A leucine at the start of a helix lies at the heart of this site, with more hydrophobic side chains nearby and charged ones around the rim. The target is a DUF559 domain-containing protein from Sphingomonadales, and the binder is a 75-residue minibinder. All structures and effects on binding described here come from a prediction model, so they are plausible estimates rather than measurements.

Target sequence: MPRDLSKARELRDNLSLPEGLLWRLLKGSPDGVHFRSQHPIGDYVLDFYCAKAKVAFEIDGIAHDMGDRPERDAARDAWLKGLGIEVVRIPATDVLKSPEDVAESIVRYCKR

Starting binder: NRESRRLRQIIRQARRYLKIVESSGQSRRTRRLVVYPMMEYLRSVERRYADYATPEDRRQIREIYRRLRELLRSQ

The predicted pose of the binder on its target:
Amino acid sequence: MPRDLSKARELRDNLSLPEGLLWRLLKGSPDGVHFRSQHPIGDYVLDFYCAKAKVAFEIDGIAHDMGDRPERDAARDAWLKGLGIEVVRIPATDVLKSPEDVAESIVRYCKR
Amino acid sequence: NRESRRLRQIIRQARRYLKIVESSGQSRRTRRLVVYPMMEYLRSVERRYADYATPEDRRQIREIYRRLRELLRSQ
């Protein structure tokens, strides 16, 4: 049963608008820094992941887009930290205001 | 059904994002980097959910598109 292929395509096709704006700038490996979008790991899916830096970047939506996020986020972040993966949260509003400034900051962070 | 609920969620999110863009005071360059992809996103939503959209859903999507076009003209 090839459900894994369907799930991967579904996840990629479900980028939110701010995520899509940012991905347009990250997918070309700016300054040689490579990112994965909708990266599956364990039971979670990371918005953007830079494997070389071991940093996940998560786009936080507007309040109406969230549910019981604080408790879920804490367990997920702790699990990722156990793998050596740092989680950085970025407000969707920052991406909407200037996706190019966010992308530049993300790339600089991964090169530190 | 599930697709119809998902479409309405998408429309609500797009309306909220549009308000943020309209209030952001972006440069002309930044605005084009945001508005053109937003319009492309709406086109893909229309295609994906064509069979689930009510006349009201279509009306709301077209209004968002109209406001995006106005943003391009106002700069």
């Amino acid at each position: 049963m090839p459900r894994d292929l369907s799930k991967a395509r579904e996840l990629r096709d479900n980028l939110s608008l701010p995520e899509g704006l940012l991905w347009r700038l990250l997918k070309g490996s700016p300054d040689g820094v490579h990112f994965r979008s909708q990266h599956p790991i364990g039971d979670y899916v990371l918005d953007f992941y830079c494997a070389k830096a071991k940093v996940a970047f998560e786009i936080d939506g507007i309040a109406h887009d969230m549910g019981d996020r604080p408790e879920r986020d804490a367990a997920r972040d702790a699990w990722l930290k156990g793998l050596g993966i740092e989680v950085v949260r970025i407000p969707a509003t920052d991406v909407l205001k200037s996706p190019e400034d966010v992308a530049e900051s993300i790339v600089r962070y991964c090169k530190r | 059904n599930r697709e119809s609920r998902r479409l309405r969620q998408i429309i609500r999110q797009a309306r909220r994002y549009l308000k943020i863009v309209e209030s952001s005071g972006q440069s002309r360059r930044t605005r084009r980097l945001v508005v053109y992809p937003m319009m492309e996103y709406l086109r893909s939503v229309e295609r994906r959910y064509a069979d689930y959209a009510t006349p009201e859903d279509r009306r709301q999507i077209r209004e968002i598109y109209r406001r995006l076009r106005e943003l391009l003209r106002s700069q």

That leucine is the target's Leu17. The binder faces the site with helix 1, helix 2 and the loop between them. Each variant is compared with the reference, the best design so far, beginning with the starting binder. Every change is made in the binder.

## Lysine at 17

Problem: Tyr17, on binder helix 1, rests against target Leu17, Pro18, Ile62 and Leu96. What does Y17K do?

Solution: Predicted affinity is far lower, and the model cannot place the binder with confidence. Lysine probably brings an unpaired charge into a hydrophobic patch that suits a broad ring.

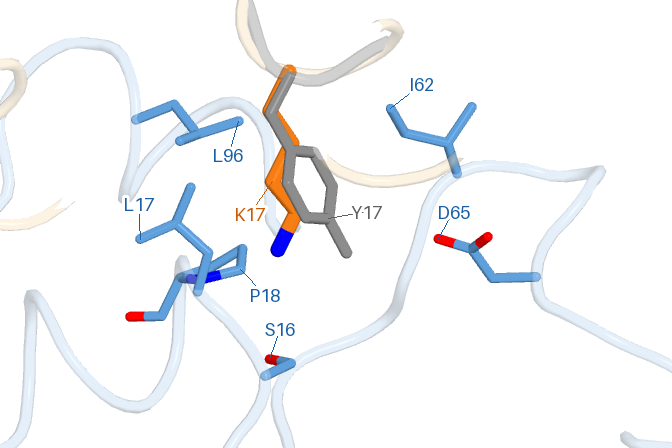
Y17K laid onto the reference pose near target Leu17, Pro18, Ile62 and Leu96, with the old side chain gray, the new one orange and target residues blue. Here and below, any dashes link polar atoms that lie close in one sampled model; only those that persist from model to model count as bonds in the text.

## Phenylalanine at 37

Problem: Pro37, in binder helix 2, touches target Leu21 and Arg24. How does P37F fare?

Solution: It is predicted to improve binding and becomes the reference. Phe37 keeps both partners and also reaches target Leu17 and Gly20. Glycine has no side chain, so it likely leaves room for the ring to lie against the target helix. Removing a proline may also steady helix 2.

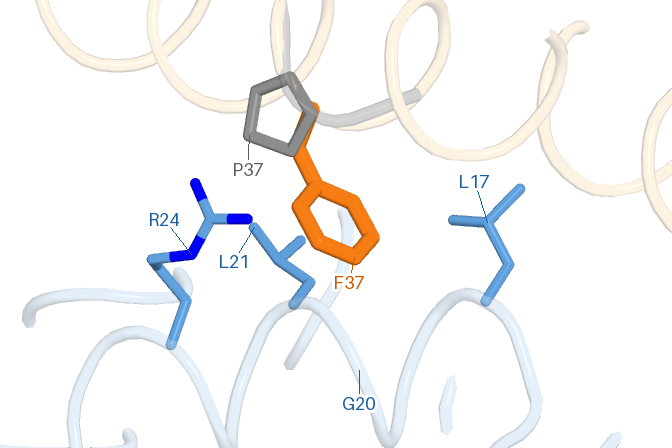
P37F beside target Leu17, Gly20, Leu21 and Arg24.

## Tryptophan at 34

Problem: Val34, on binder helix 2, sits against target Leu21 and Pro99. What follows from V34W?

Solution: The modelled interface deteriorates sharply, leaving no reliable pose. A space that accommodates valine is probably too tight for tryptophan's double ring.

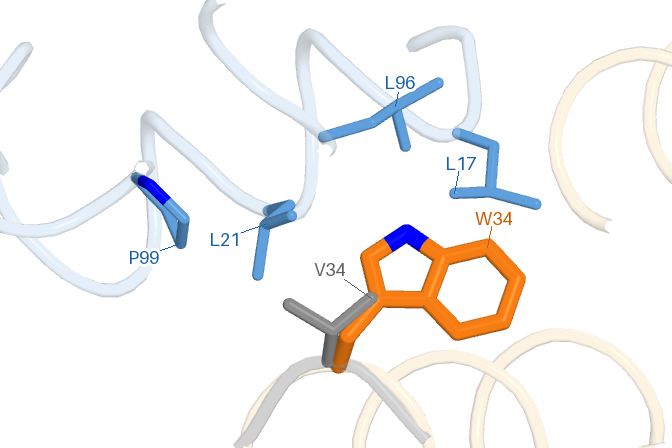
V34W laid onto the reference pose near target Leu17, Leu21, Leu96 and Pro99.

## Positions 16, 34, 37 and 48

Problem: Binder Arg16 touches target Ile62, Val34 and Phe37 flank target Leu21, and Arg48 hydrogen-bonds to target Asn14. What comes of R16Q+V34F+F37K+R48Q?

Solution: By the model, this variant is much less likely to bind. The binder shifts, with Gln16 still on target Ile62 and Gln48 free. Phe34 meets target Leu17, Leu21 and Leu96, but Lys37 retains only Gly20, and binder Arg29 approaches the like charge of target Arg24. Crowding at 34 and the lost ring at 37 could both contribute.

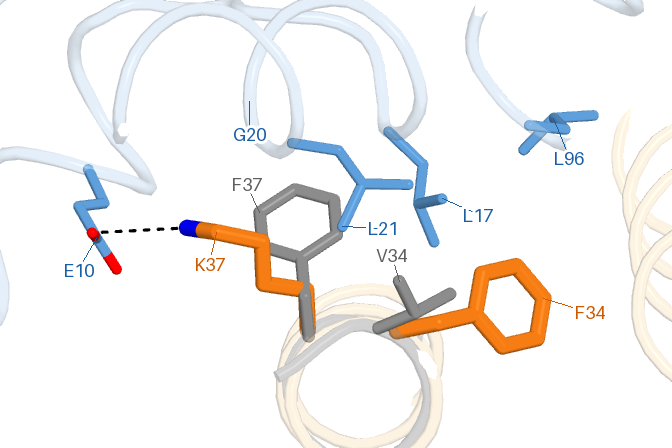
F37K and V34F near target Leu17, Gly20, Leu21 and Leu96, with the old binder laid onto the new pose.

## Glutamine at 41

Problem: Tyr41, on binder helix 2, leans on target Leu17. How does Y41Q compare?

Solution: It is predicted to diminish binding greatly. Yet Gln41 touches target Leu15, Ser16 and Leu17 and hydrogen-bonds to the Leu17 backbone. Elsewhere, binder Ile20 loses target Lys97, and binder Leu33 loses target Glu100. The new polar contact apparently cannot replace a ring covering the leucine.

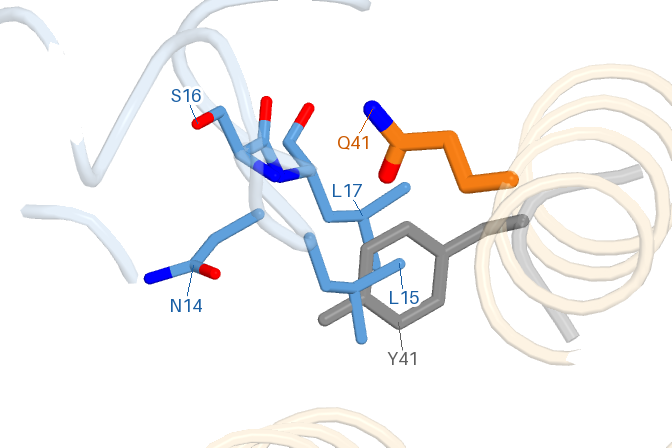
Y41Q beside target Leu15, Ser16 and Leu17.

## Asparagine at 20

Problem: Ile20, on binder helix 1, nestles among target Ile62, Thr93, Leu96 and Lys97. What is the effect of I20N?

Solution: Predicted affinity is much lower. Asn20 keeps only target Thr93. Although similar in size to isoleucine, its polar amide is probably a poor partner for these largely nonpolar surfaces.

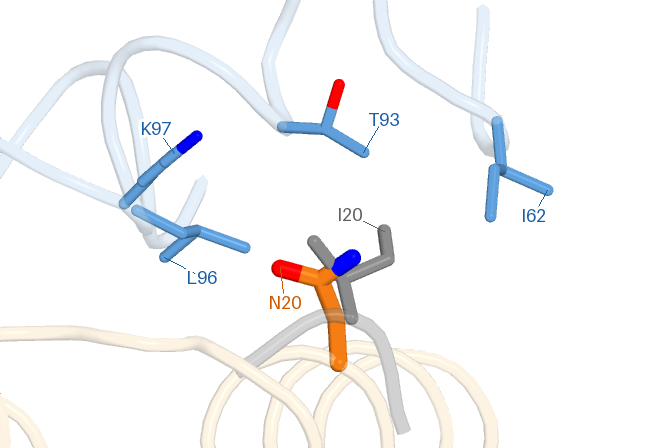
I20N among target Ile62, Thr93, Leu96 and Lys97.

## Phenylalanine at 38

Problem: Met38, on binder helix 2, also touches target Leu17. Where does M38F lead?

Solution: Predicted binding is essentially unchanged, so the reference keeps Met38. Phe38 contacts the same leucine, and binder Arg16 picks up target His64. Either hydrophobic side chain seems adequate at 38.

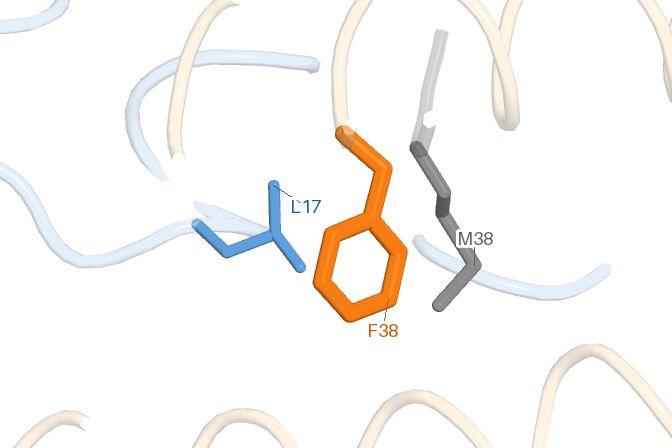
M38F beside target Leu17.

## Positions 17, 21, 33 and 40

Problem: Binder Tyr17 covers target Leu17, Pro18 and Leu96, and binder Val21 grazes that Leu96. Binder Leu33 meets target Leu25 and Glu100, while Glu40 forms a salt bridge with target Arg24. What happens with Y17V+V21M+L33V+E40D?

Solution: The combination is predicted to impair binding severely. The pose moves, Val17 loses target Pro18, and Val33 only brushes target Leu21 and Glu100. Neither Met21 nor Asp40 finds a steady partner. The shortened side chains may simply fall short of the target, though no one change can be blamed.

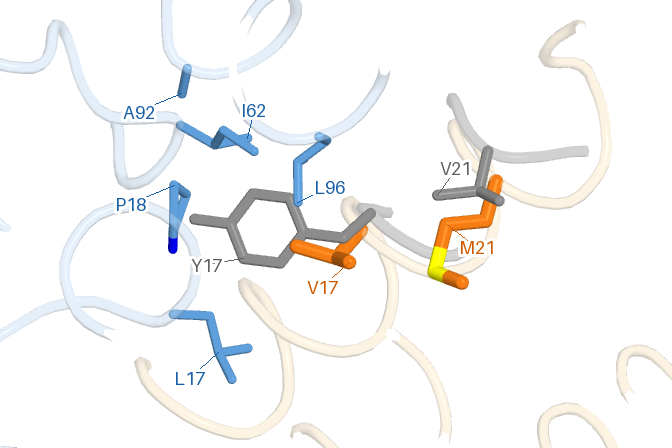
Y17V and V21M near target Leu17, Pro18, Ile62 and Leu96.

## Methionine at 34

Problem: Binder Val34 fits against target Leu21 and Pro99. How does the model respond to V34M?

Solution: Binding becomes far less likely, and no dependable pose emerges. Methionine is hydrophobic and flexible, but longer than valine. Together with the tryptophan result, this suggests a site that wants a compact side chain.

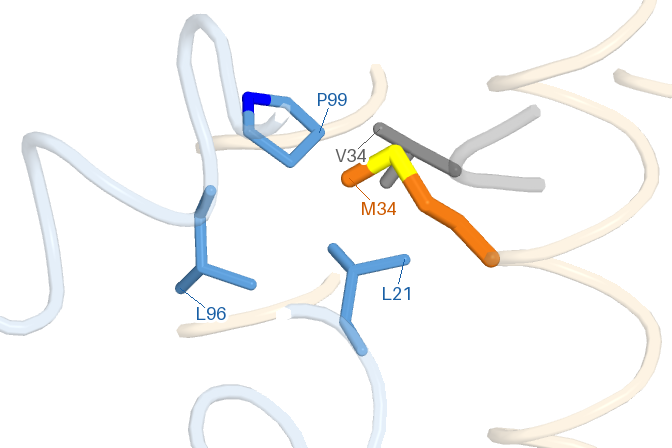
V34M near target Leu21, Leu96 and Pro99.

## Positions 17, 20, 34 and 41

Problem: Binder Tyr17 and Tyr41 touch target Leu17, Ile20 touches target Leu96 and its neighbours, and Val34 touches target Leu21 and Pro99. What does Y17I+I20L+V34L+Y41M bring?

Solution: Predicted affinity is far lower, and the binder's placement becomes uncertain. All the new residues are hydrophobic, but two rings and two β-branched side chains are gone. Shape probably matters as well as hydrophobicity, although the individual effects cannot be separated.

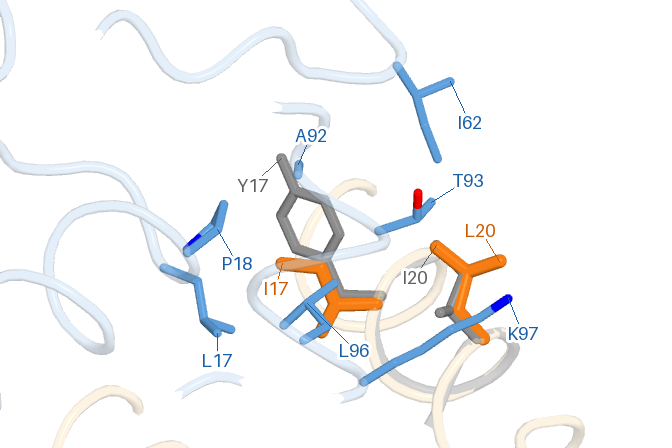
Y17I and I20L laid onto the reference pose near target Leu17, Pro18, Ile62, Thr93 and Leu96.

## Proline at 21

Problem: Val21, on binder helix 1, makes only glancing contact with target Leu96. What results from V21P?

Solution: The modelled interface deteriorates. Pro21 has no lasting target contact, and target Pro99 trades binder Thr30 for binder Leu33. With so little direct contact lost, the likelier cause is that proline, lacking a backbone NH, disturbs the helix leading into the loop.

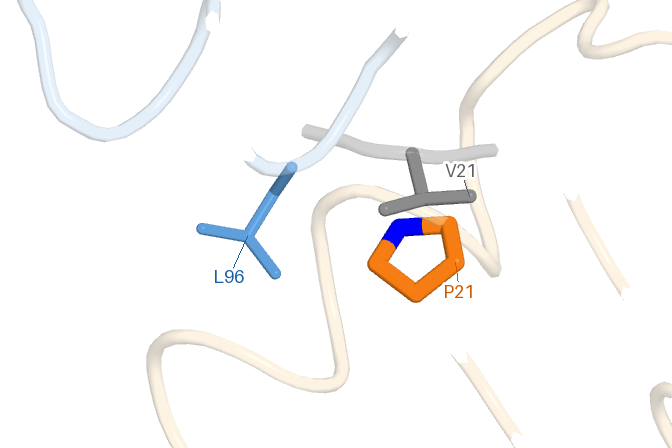
V21P near target Leu96.

## Positions 16, 24, 40 and 48

Problem: Binder Arg16 touches target Ile62, and Ser24, in the binder loop, skims target Lys97. Binder Glu40 pairs with target Arg24, and Arg48 with target Asn14. How does R16L+S24Y+E40R+R48Q perform?

Solution: This set is predicted to diminish binding substantially. Tyr24 lies against target Leu96 and Lys97 and hydrogen-bonds to the Thr93 backbone, but binder Ile20 loses that leucine and lysine. Leu16 scarcely reaches target Ala63, and Gln48 is unpartnered. Arg40 faces target Arg24, so repulsion in place of a salt bridge is one plausible cost.

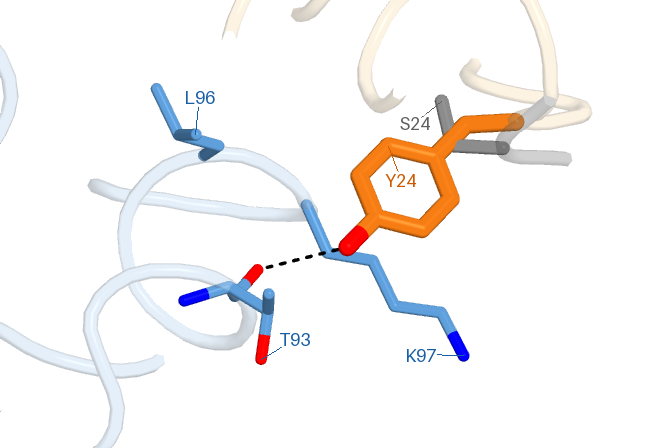
S24Y beside target Thr93, Leu96 and Lys97.

## Positions 20, 33, 37 and 40

Problem: Binder Ile20 sits by target Ile62 and Leu96, Leu33 by target Leu25 and Glu100, Phe37 over target Gly20, and Glu40 opposite target Arg24. What is the outcome of I20K+L33Y+F37W+E40D?

Solution: The model finds binding much less likely and settles on no trustworthy pose. A charge in the hydrophobic patch, two bulkier side chains and a shorter acid could each be responsible.

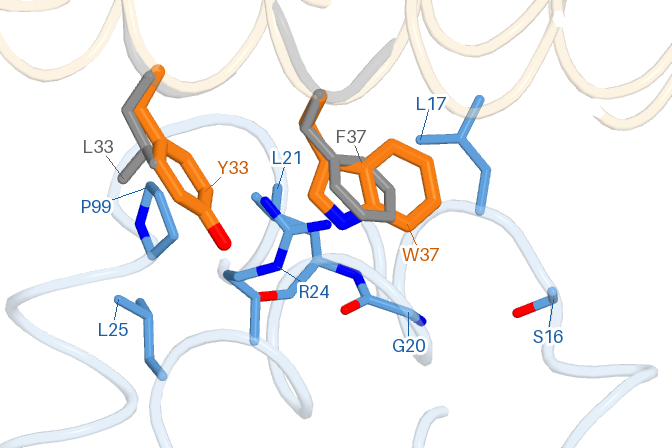
F37W and L33Y laid onto the reference pose near target Gly20, Leu21, Arg24 and Leu25.

## Tyrosine at 20

Problem: Binder Ile20 contacts target Ile62, Thr93, Leu96 and Lys97. What does I20Y do there?

Solution: It is predicted to impair binding heavily. Tyr20 keeps all those partners except Ile62, but binder Gln26 loses its hydrogen bond to the target Lys97 backbone, and binder Thr30 leaves target Pro99. The bulky ring may prop the nearby loop away from the target.

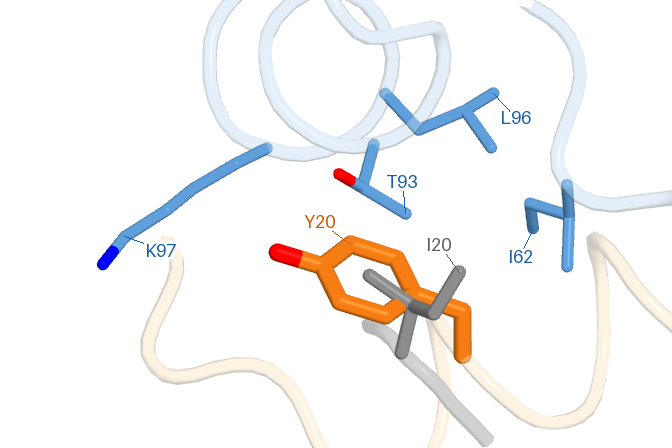
I20Y among target Ile62, Thr93, Leu96 and Lys97.

## Positions 33, 40, 41 and 48

Problem: Along binder helix 2, Leu33 touches target Leu25 and Glu100, Glu40 pairs with target Arg24, Tyr41 covers target Leu17, and Arg48 bonds to target Asn14. What about L33Q+E40D+Y41L+R48Q?

Solution: Predicted affinity is lower. In a shifted pose, Leu41 meets target Leu15 and Leu17, and Gln48 reaches target Leu11 and the Arg12 backbone. Gln33 makes only faint contacts, Asp40 loses the salt bridge, and binder Gln26 loses its bond to target Lys97. The gains near the target's N-terminus apparently do not repay these losses.

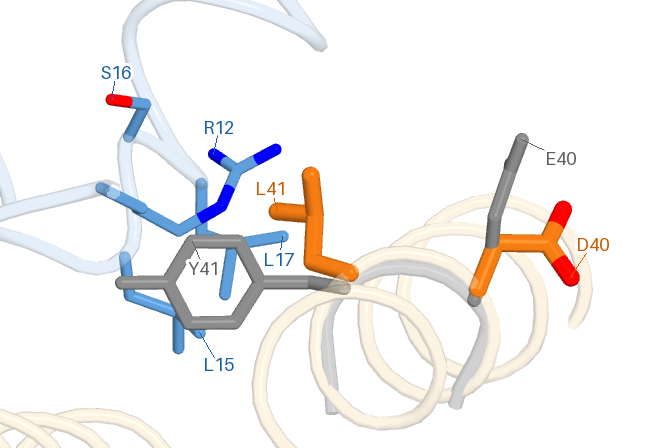
Y41L and E40D with target Leu15, Ser16 and Leu17, the old binder laid onto the new pose.

## Positions 16, 20, 41 and 43

Problem: Binder Arg16 and Ile20 touch target Ile62, with Ile20 also on target Thr93, Leu96 and Lys97. Binder Tyr41 rests on target Leu17, and Arg43 has no regular partner. What comes of R16E+I20V+Y41F+R43S?

Solution: The variant is predicted to boost binding and becomes the reference. Glu16 keeps target Ile62 and adds a hydrogen bond to His64. Val20 holds target Thr93, Leu96 and Lys97, Phe41 meets target Ser16 and Leu17, and Ser43 stays unengaged. Binder Ser24 also settles against target Lys97. The new bond and preserved hydrophobic shapes may help, but the credit belongs to the set.

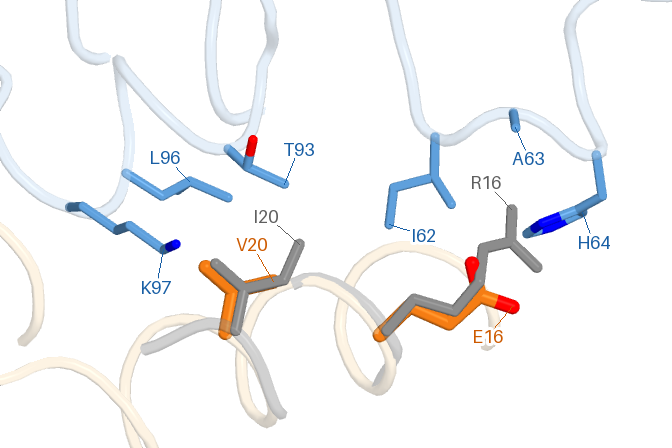
I20V and R16E near target Ile62, His64, Thr93, Leu96 and Lys97.

## Threonine at 41

Problem: Binder Phe41 lies against target Ser16 and Leu17. How does F41T fare?

Solution: The modelled interface deteriorates markedly. Thr41 touches only target Leu15, the binder moves, and its Glu40 loses the salt bridge to target Arg24. As with glutamine, a smaller polar residue seems unable to replace the ring that helps seat helix 2.

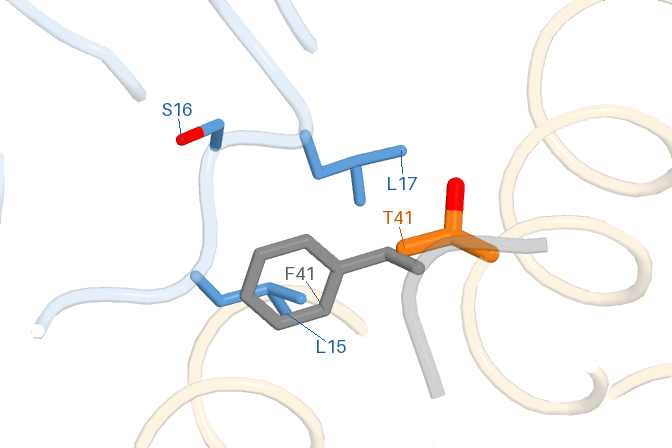
F41T beside target Leu15, Ser16 and Leu17.

## Aspartate at 20

Problem: Binder Val20 touches target Thr93, Leu96 and Lys97. What follows from V20D?

Solution: Binding is less likely, by the model. Asp20 hydrogen-bonds to target Thr93 but gives up Leu96 and Lys97, forming no salt bridge with the lysine. As with asparagine, lost nonpolar packing probably outweighs what a polar group offers.

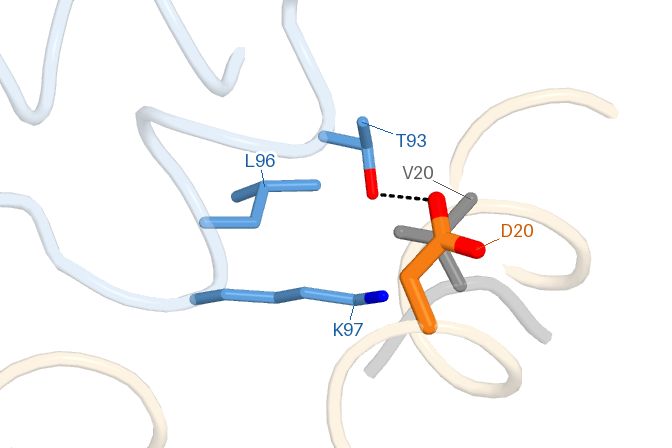
V20D beside target Thr93, Leu96 and Lys97.

## Positions 12, 17, 34 and 40

Problem: Binder Arg12 brushes target Asp65, and Tyr17 spans target Leu17, Pro18, Ile62 and Leu96. Binder Val34 meets target Leu21 and Pro99, and Glu40 pairs with target Arg24. What does R12I+Y17H+V34I+E40R do?

Solution: Predicted affinity is much lower. Ile12 has no steady contact, His17 keeps only target Pro18 and Leu96, and Ile34 retains valine's partners. Arg40 again confronts target Arg24, and binder Gln26 lets go of target Lys97. The smaller, more polar ring and the charge reversal are likely contributors, though neither is isolated.

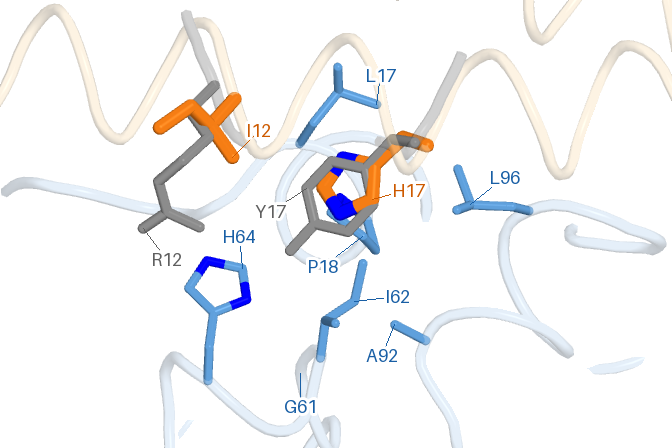
Y17H and R12I near target Leu17, Pro18, Ile62, His64 and Leu96.

## What the target wants

The best design carries R16E+I20V+P37F+Y41F+R43S. Its predicted affinity is far higher than that of the starting binder, and its interface is modelled with confidence.

Final binder: NRESRRLRQIIRQAREYLKVVESSGQSRRTRRLVVYFMMEFLSSVERRYADYATPEDRRQIREIYRRLRELLRSQ

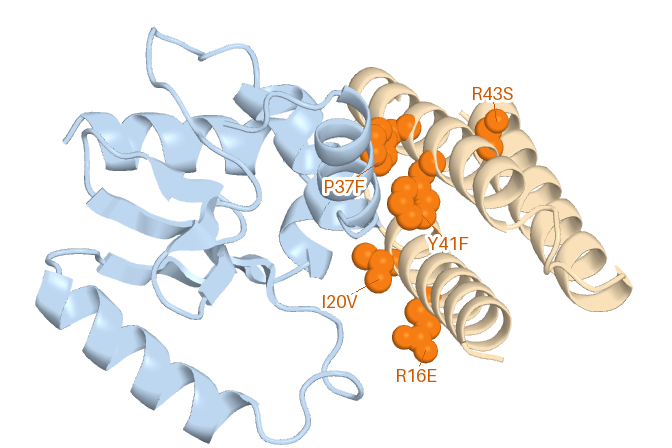
The whole final complex, with the target pale blue, the binder pale orange and side chains that differ from the start as orange spheres.

The predictions favor a hydrophobic enclosure around target Leu17, built from binder Tyr17, Phe37 and an aromatic ring at 41, with methionine or phenylalanine at 38. The ring at 37 also covers target Gly20 and Leu21, and it is the only change predicted to help when tested alone. Compact, β-branched side chains suit the other central positions: valine or isoleucine at 20 against target Thr93, Leu96 and Lys97, and valine at 34 against target Leu21 and Pro99.

At the rim, the favored design pairs binder Glu40 with target Arg24, Glu16 with target His64, Thr30 with target Glu100, and Gln26 with the backbone of target Leu96 and Lys97, while binder Leu33 covers target Leu25. None of these is tested by a single change, so their separate worth is uncertain.

The model disfavors lysine at binder position 17, polar or bulky residues at 20, proline at 21, long or large side chains at 34, and polar replacements for the ring at 41. Arginine and aspartate at 40 also look unwise, though both appear only in combinations. In these predictions, an added hydrogen bond does not make up for lost hydrophobic fit at the centre.